Student: What are the two sequences?

Tutor: The target is a colicin immunity domain-containing protein from Luteimonas: MSRELEEYIDLIDEYLSSSIDSSHFCNRFIAKFKLAAELPEHEFSILDQLFSDADCFTEDQGLIASNPELYINADQLKERAAEALAALVKEAG

The starting binder is a nanobody, numbered sequentially rather than by an antibody scheme: QVQLQESGGGLVQAGGSLRLSCAASGNTSNIQHMGWYRQAPGKEREFVAAIVLDVATSYADSVKGRFTISRDNAKNTVYLQMNSLKPEDTAVYYCASPPGRYWGQGTQVTVSS

Structure prediction before any mutation:
């Protein structure tokens, strides 16, 4: 498993264990992904989907209520992060 | 420190079923995902299945549709239900939490033709 992939797995694991909250996770994940070195295609696709999910995250309940197809809440983001992690672990072999 | 203990391995004929268990003990509050891996003689250890939280799952292509991973959080136990077993499923099966961090001792599964 590459060091870069390990760092993503560790960051997601910090989030899922509640060591960091959704906002901190999004900030760190988005910043890391924007600086990412090239990744194998399958790993990139998984992380790119999670990047899109993180972009859709908001704590503003009014935005979620008004635009539920555009925004996701913290519980949904945790579910998306869990799905990404399960896929990344498979790719890591 | 976390200890993982597999059980449920054994000898079964092709087409049969087995259910493996992985009980976790120790400081388990930080374990958010668990996986099953296997190693056949002369081969490298390979991924079998993972469960994250208790809802997100993934499977190696060779076992998808035949194996099911599940979790009982009240018992700190992860299960691997193995159906339609084939001789190529013969291996030592290990449970683990994030690749390489915590590993069980392994349980032998032998599928005879």

Every structure and binding effect here is computed, and none is measured.

Student: Where does the nanobody sit?

Tutor: Mainly against two helical stretches of the target. The binder's CDR1 meets the one bearing D13, L16 and S17, while CDR2 lies along the one bearing A82, L85, A86 and K90. In the binder's framework, F47 rests against target V89, K90 and G93, and D61 forms a salt bridge with K90. Each round is compared with the working design, the best so far, and every replacement is in the binder.

Student: Q32 in CDR1 touches target L16 and S17. True or false: Q32E would favor binding.

Tutor: False; predicted binding is about the same. E32 keeps L16 but leaves S17, while binder L53 picks up target K78 and binder P99 loses M1. The added charge seems to bring no net benefit, and Q32 stays.

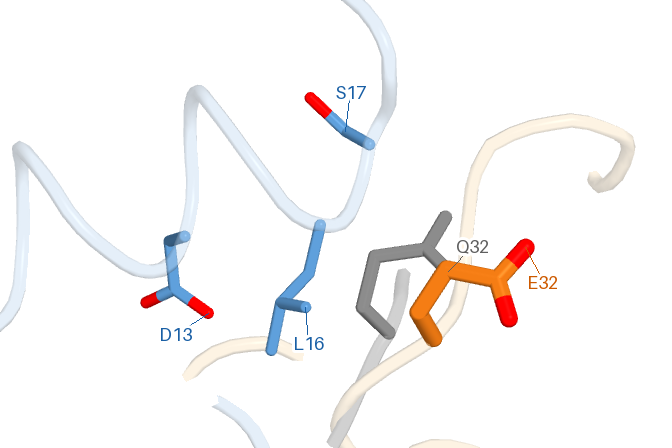
Q32E beside target D13, L16 and S17, with the old side chain gray, the new one orange and target residues blue. Throughout, dashed lines are the polar contacts of just the one model drawn; only those that persist from model to model count as bonds in the text.

Student: Is Q32N, a shorter amide at that same spot, likely to gain or lose affinity?

Tutor: Likely neither; affinity probably holds. N32 keeps L16 and hydrogen-bonds to target S17 and to both the side chain and backbone of D13. Such bonds may only repay the cost of displacing water. The working design is unchanged.

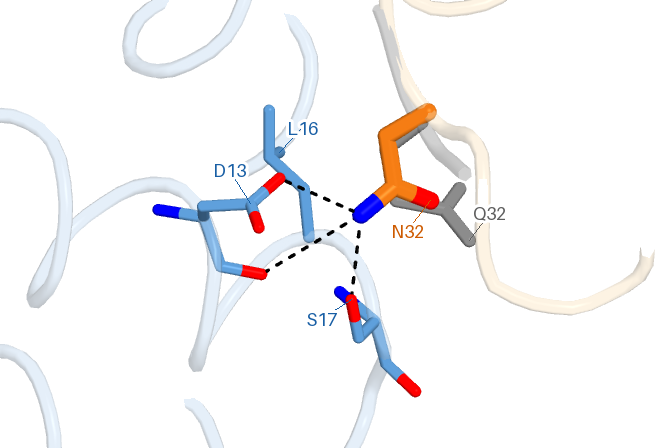
Q32N with target D13, L16 and S17.

Student: S58 in CDR2 hydrogen-bonds to the backbone of target A86 and nestles against A86 and K90. P99 in CDR3 touches M1. After S58G/P99R, how well does the nanobody bind?

Tutor: Probably far less well, and no reliable bound arrangement emerges. Glycine removes the bonding hydroxyl, and arginine puts a long, charged chain in place of a rigid ring. Either could be responsible, and neither is kept.

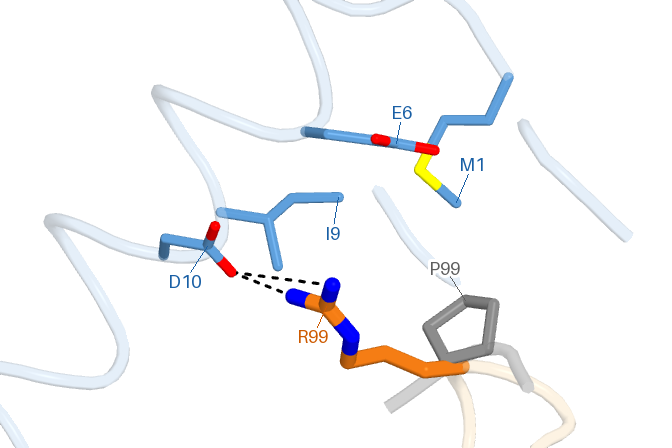
P99R near target M1, E6, I9 and D10.

Student: Does S58I alone, at that contact with A86 and K90, weaken or strengthen binding?

Tutor: It weakens predicted binding greatly, again leaving the docking uncertain. Isoleucine cannot make serine's hydrogen bond, and its branched shape may fit poorly so near the helix. S58 stays.

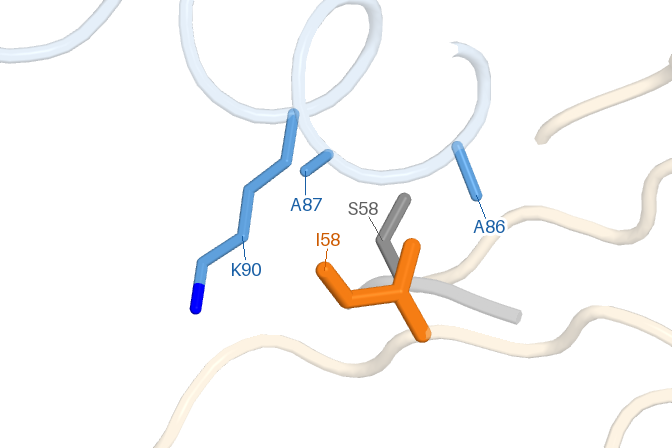
S58I with target A86, A87 and K90.

Student: V55 in CDR2 has no lasting contact with the target. How is binding affected by V55L?

Tutor: Positively, in the prediction. L55 reaches target K78, E79 and A82, although binder L53 gives up A82 and P99 loses M1. Leucine's extra length probably lets it cover the alanine and the hydrocarbon stems of the charged residues. V55L enters the working design.

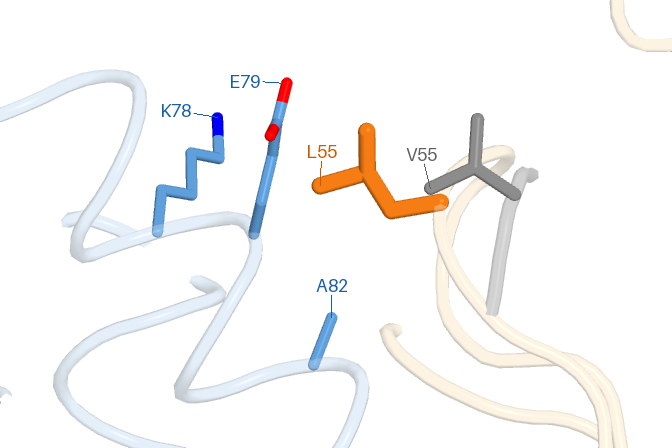
V55L with target K78, E79 and A82.

Student: Q32 now touches target D13, L16 and S17, while its neighbor H33 hydrogen-bonds to D13 and leans on L85. True or false: Q32N/H33T makes a weaker binder.

Tutor: False, it is predicted to become stronger. N32 hydrogen-bonds to D13 and S17 as it did before, and T33 only grazes D13, L85 and V89. In CDR3, P98 gains target V89 and P99 regains M1. Perhaps the smaller threonine lets that loop settle closer while asparagine looks after D13. Q32N alone was neutral in the starting design, but H33T is never tried alone, so the credit goes to the pair. Both are carried forward.

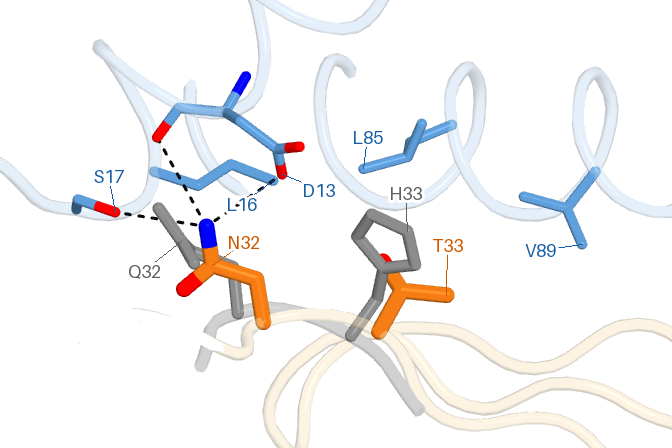
Q32N/H33T with target D13, L16, S17, L85 and V89.

Student: V52 in CDR2 sits against target A82, L85 and A86. True or false: V52L would favor binding.

Tutor: False; it is expected to disfavor binding heavily, with no dependable model of the complex. Valine seems to fit this nonpolar patch closely, leaving little room for a longer side chain. V52 stays.

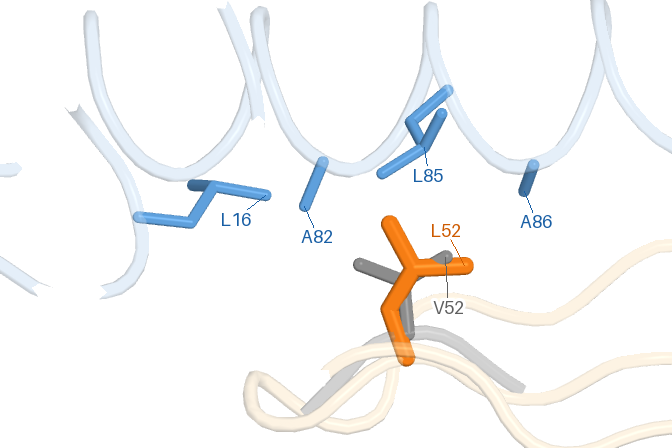
V52L laid onto the earlier design's pose, with target L16, A82, L85 and A86.

Student: A56 in CDR2 touches target A82 and E83, and R101 in CDR3 has no steady partner on the target. Is A56L/R101D likely to gain or lose affinity?

Tutor: Likely to lose a great deal, and the binder's placement becomes uncertain. Leucine may crowd the helix, or the reversed charge may disturb CDR3 or repel this acidic target. The two cannot be separated, and both are dropped.

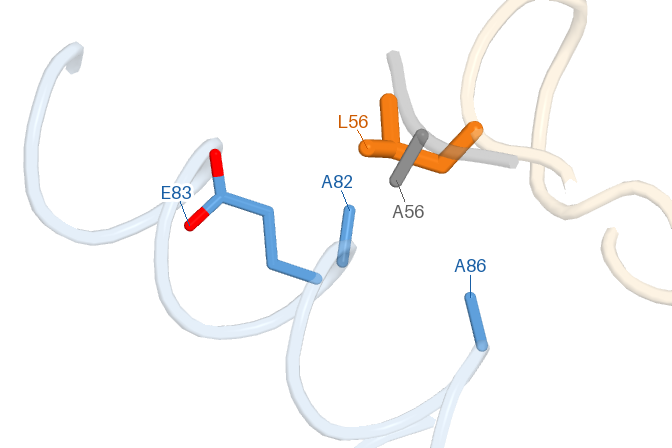
A56L with target A82, E83 and A86.

Student: N32 hydrogen-bonds to target D13 and S17 and touches L16, and S58 bonds to the A86 backbone. After N32Y/S58N, how well does it bind?

Tutor: Probably much less well. Y32 touches only S17, and N58 still meets A86 and K90 but without the hydrogen bond. Losing polar anchors on both helices is a plausible cause, though their shares are unknown. Neither replacement is kept.

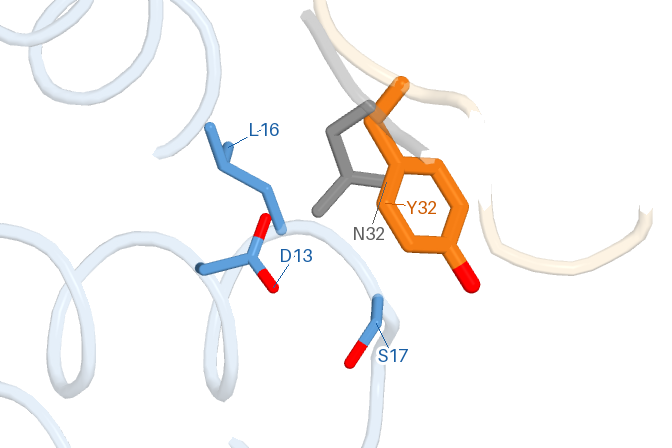
N32Y with target D13, L16 and S17.

Student: L55 covers target K78, E79 and A82. Does L55E weaken or strengthen binding?

Tutor: It weakens it, as modelled. E55 gives up those contacts and puts its negative charge near target E79, and binder L53 loses L16. Repulsion and the loss of nonpolar cover probably both matter, so L55 stays.

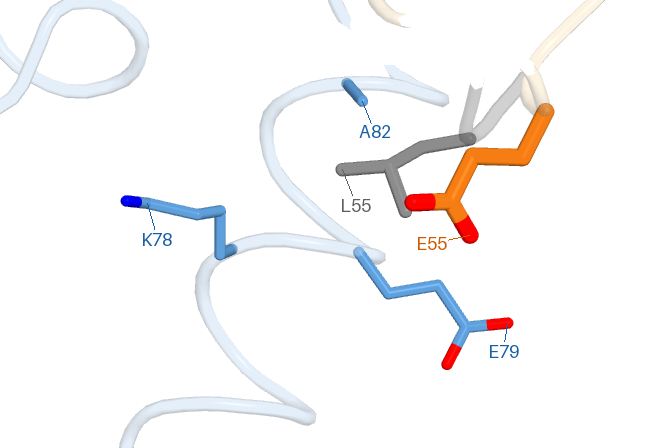
L55E with target K78, E79 and A82.

Student: T33 just brushes target D13, L85 and V89, and T57 in CDR2 just brushes A86. How is binding affected by T33Y/T57R?

Tutor: Negatively, by prediction. Y33 settles against L85 and V89, and R57 still only skims A86, but binder P98 and P99 lose V89 and M1. The ring may displace CDR3, which would fit the idea that position 33 is best kept small, though arginine could contribute too. Both threonines remain.

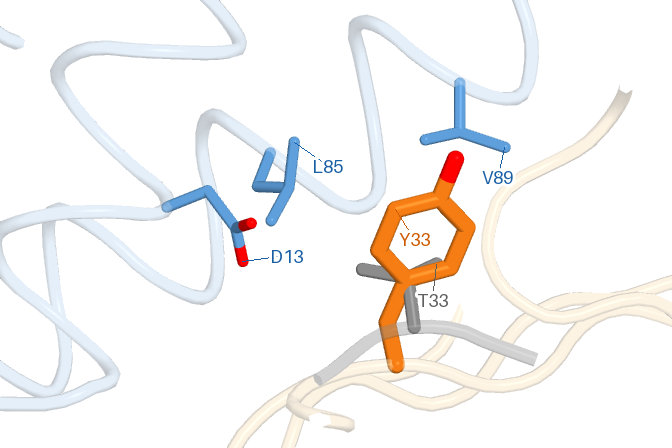
T33Y with target D13, L85 and V89.

Student: Take N32, bonded to target D13 and S17, and L55, lying over K78, E79 and A82. True or false: N32H/L55V makes a weaker binder.

Tutor: True, it is predicted to become weaker. H32 touches D13, L16 and S17 and keeps a hydrogen bond to D13, but loses those to S17 and the D13 backbone. V55 falls out of steady contact, and binder L53 returns to A82. Undoing the earlier gain at 55 could explain the drop, so histidine's own effect is unclear. The pair is set aside.

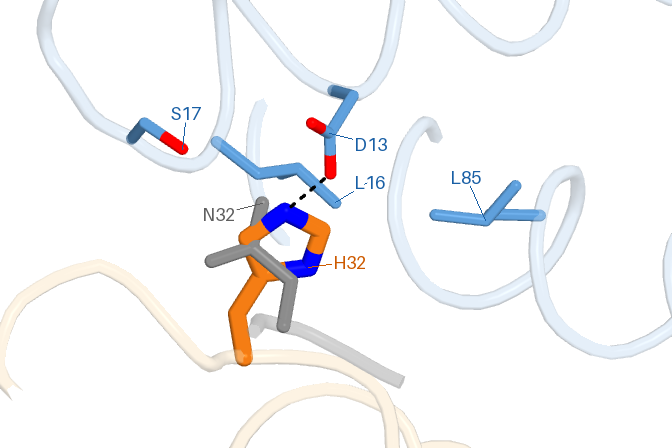
N32H with target D13, L16, S17 and L85.

Student: S58 bonds to the backbone of target A86, and Y59 beside it uses its own backbone to hydrogen-bond to K90. True or false: S58R/Y59T would favor binding.

Tutor: False; the prediction is that it disfavors binding. R58 forms a salt bridge with target E83 and touches A86, A87 and K90, while T59 keeps the backbone bond. So a long side chain can be accommodated at 58, but its new contacts apparently fail to offset losing serine's hydrogen bond, the tyrosine ring, or both. The working design stands.

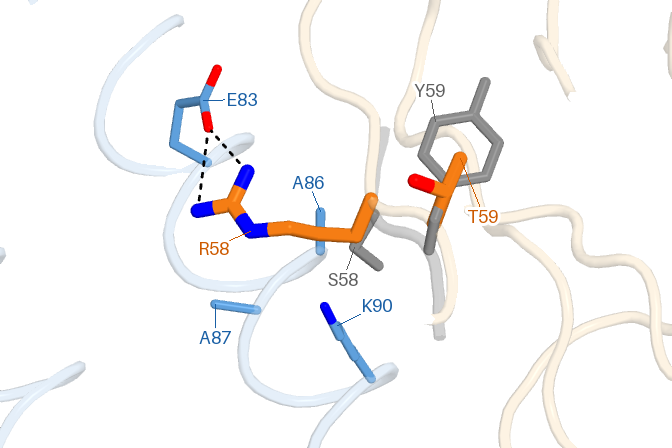
S58R/Y59T with target E83, A86, A87 and K90.

Student: V52 rests on target A82, L85 and A86, and S58 on A86 and K90. Is V52F/S58I likely to gain or lose affinity?

Tutor: Likely to lose heavily, with no trustworthy bound position. S58I was already very damaging alone, so this says little about phenylalanine, although a ring would be expected to crowd a spot that rejects leucine. Neither is adopted.

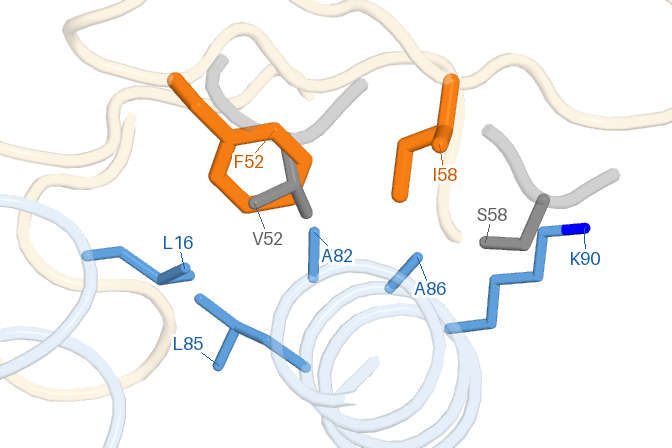
V52F/S58I with target L16, A82, L85, A86 and K90.

Student: V52T keeps roughly valine's shape against A82, L85 and A86. How well does that variant bind?

Tutor: Probably far less well, and the complex cannot be modelled with confidence. Threonine swaps a methyl for a hydroxyl, which is costly to bury against nonpolar residues. Together with V52L, this suggests that position 52 needs both valine's size and its hydrophobicity. Valine stays.

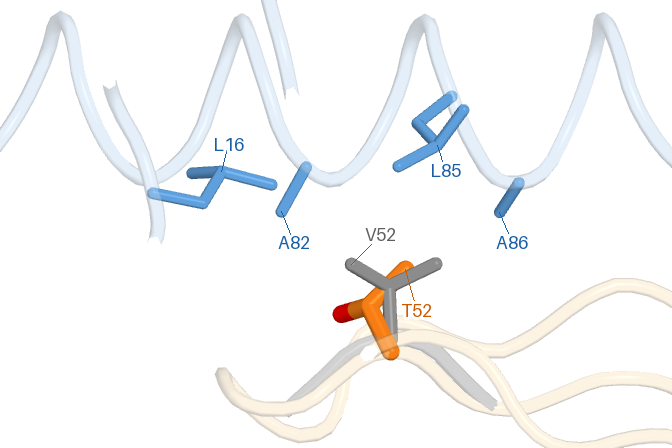
V52T laid onto the earlier design's pose, with target L16, A82, L85 and A86.

Student: Y59 bonds to target K90 through its backbone, and R101 makes no regular contact. Does Y59F/R101S weaken or strengthen binding?

Tutor: Neither; predicted binding is steady. F59 keeps the backbone bond, S101 also stays clear of the target, and binder P99 loses M1. The tyrosine hydroxyl and the arginine seem dispensable, but with no gain the pair is not taken up.

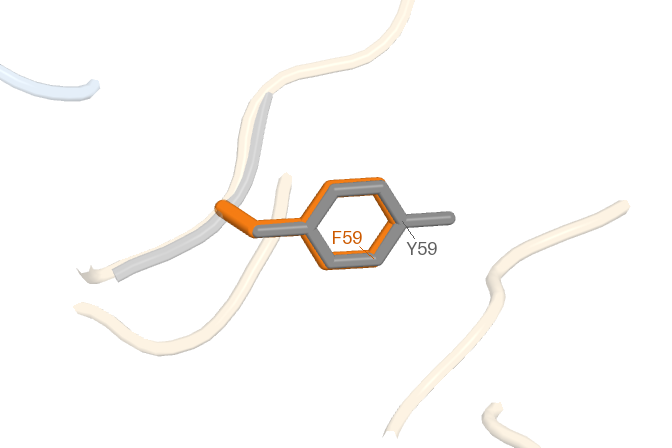
Y59F, with no target residue close enough to be drawn.

Student: Which design is best overall?

Tutor: The one carrying Q32N/H33T/V55L: QVQLQESGGGLVQAGGSLRLSCAASGNTSNINTMGWYRQAPGKEREFVAAIVLDLATSYADSVKGRFTISRDNAKNTVYLQMNSLKPEDTAVYYCASPPGRYWGQGTQVTVSS

It is predicted to bind far better than the start, and its interface is modelled with confidence.

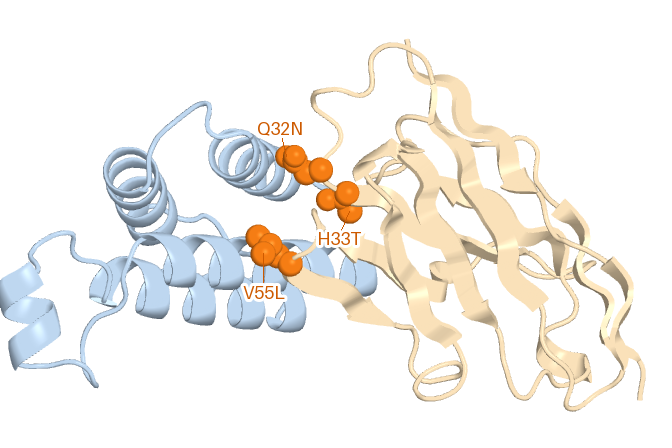
The whole final complex, with the target pale blue, the binder pale orange and side chains that differ from the start as orange spheres.

Student: So what does this target want from a binder?

Tutor: The predictions favor a close fit between CDR2 and the helix running from target K78 to K90. That means valine at binder position 52 against A82, L85 and A86, and leucine at 55 reaching K78, E79 and A82. They favor serine at 58, bonded to the A86 backbone, since every variant that replaces it fares worse. Alanine at 56 is the safer choice, on less direct evidence.

In CDR1, they favor asparagine at 32, bonding to target D13 and S17, paired with a small threonine at 33. Binder F47, L53, D61 and the backbone of 59 add support, though the first three are never varied.

They argue against a larger or polar residue at 52, a negative charge at 55 beside target E79, and giving up serine's hydroxyl at 58. Bulky rings at 32 and 33 also look unfavorable, but appear only alongside other replacements.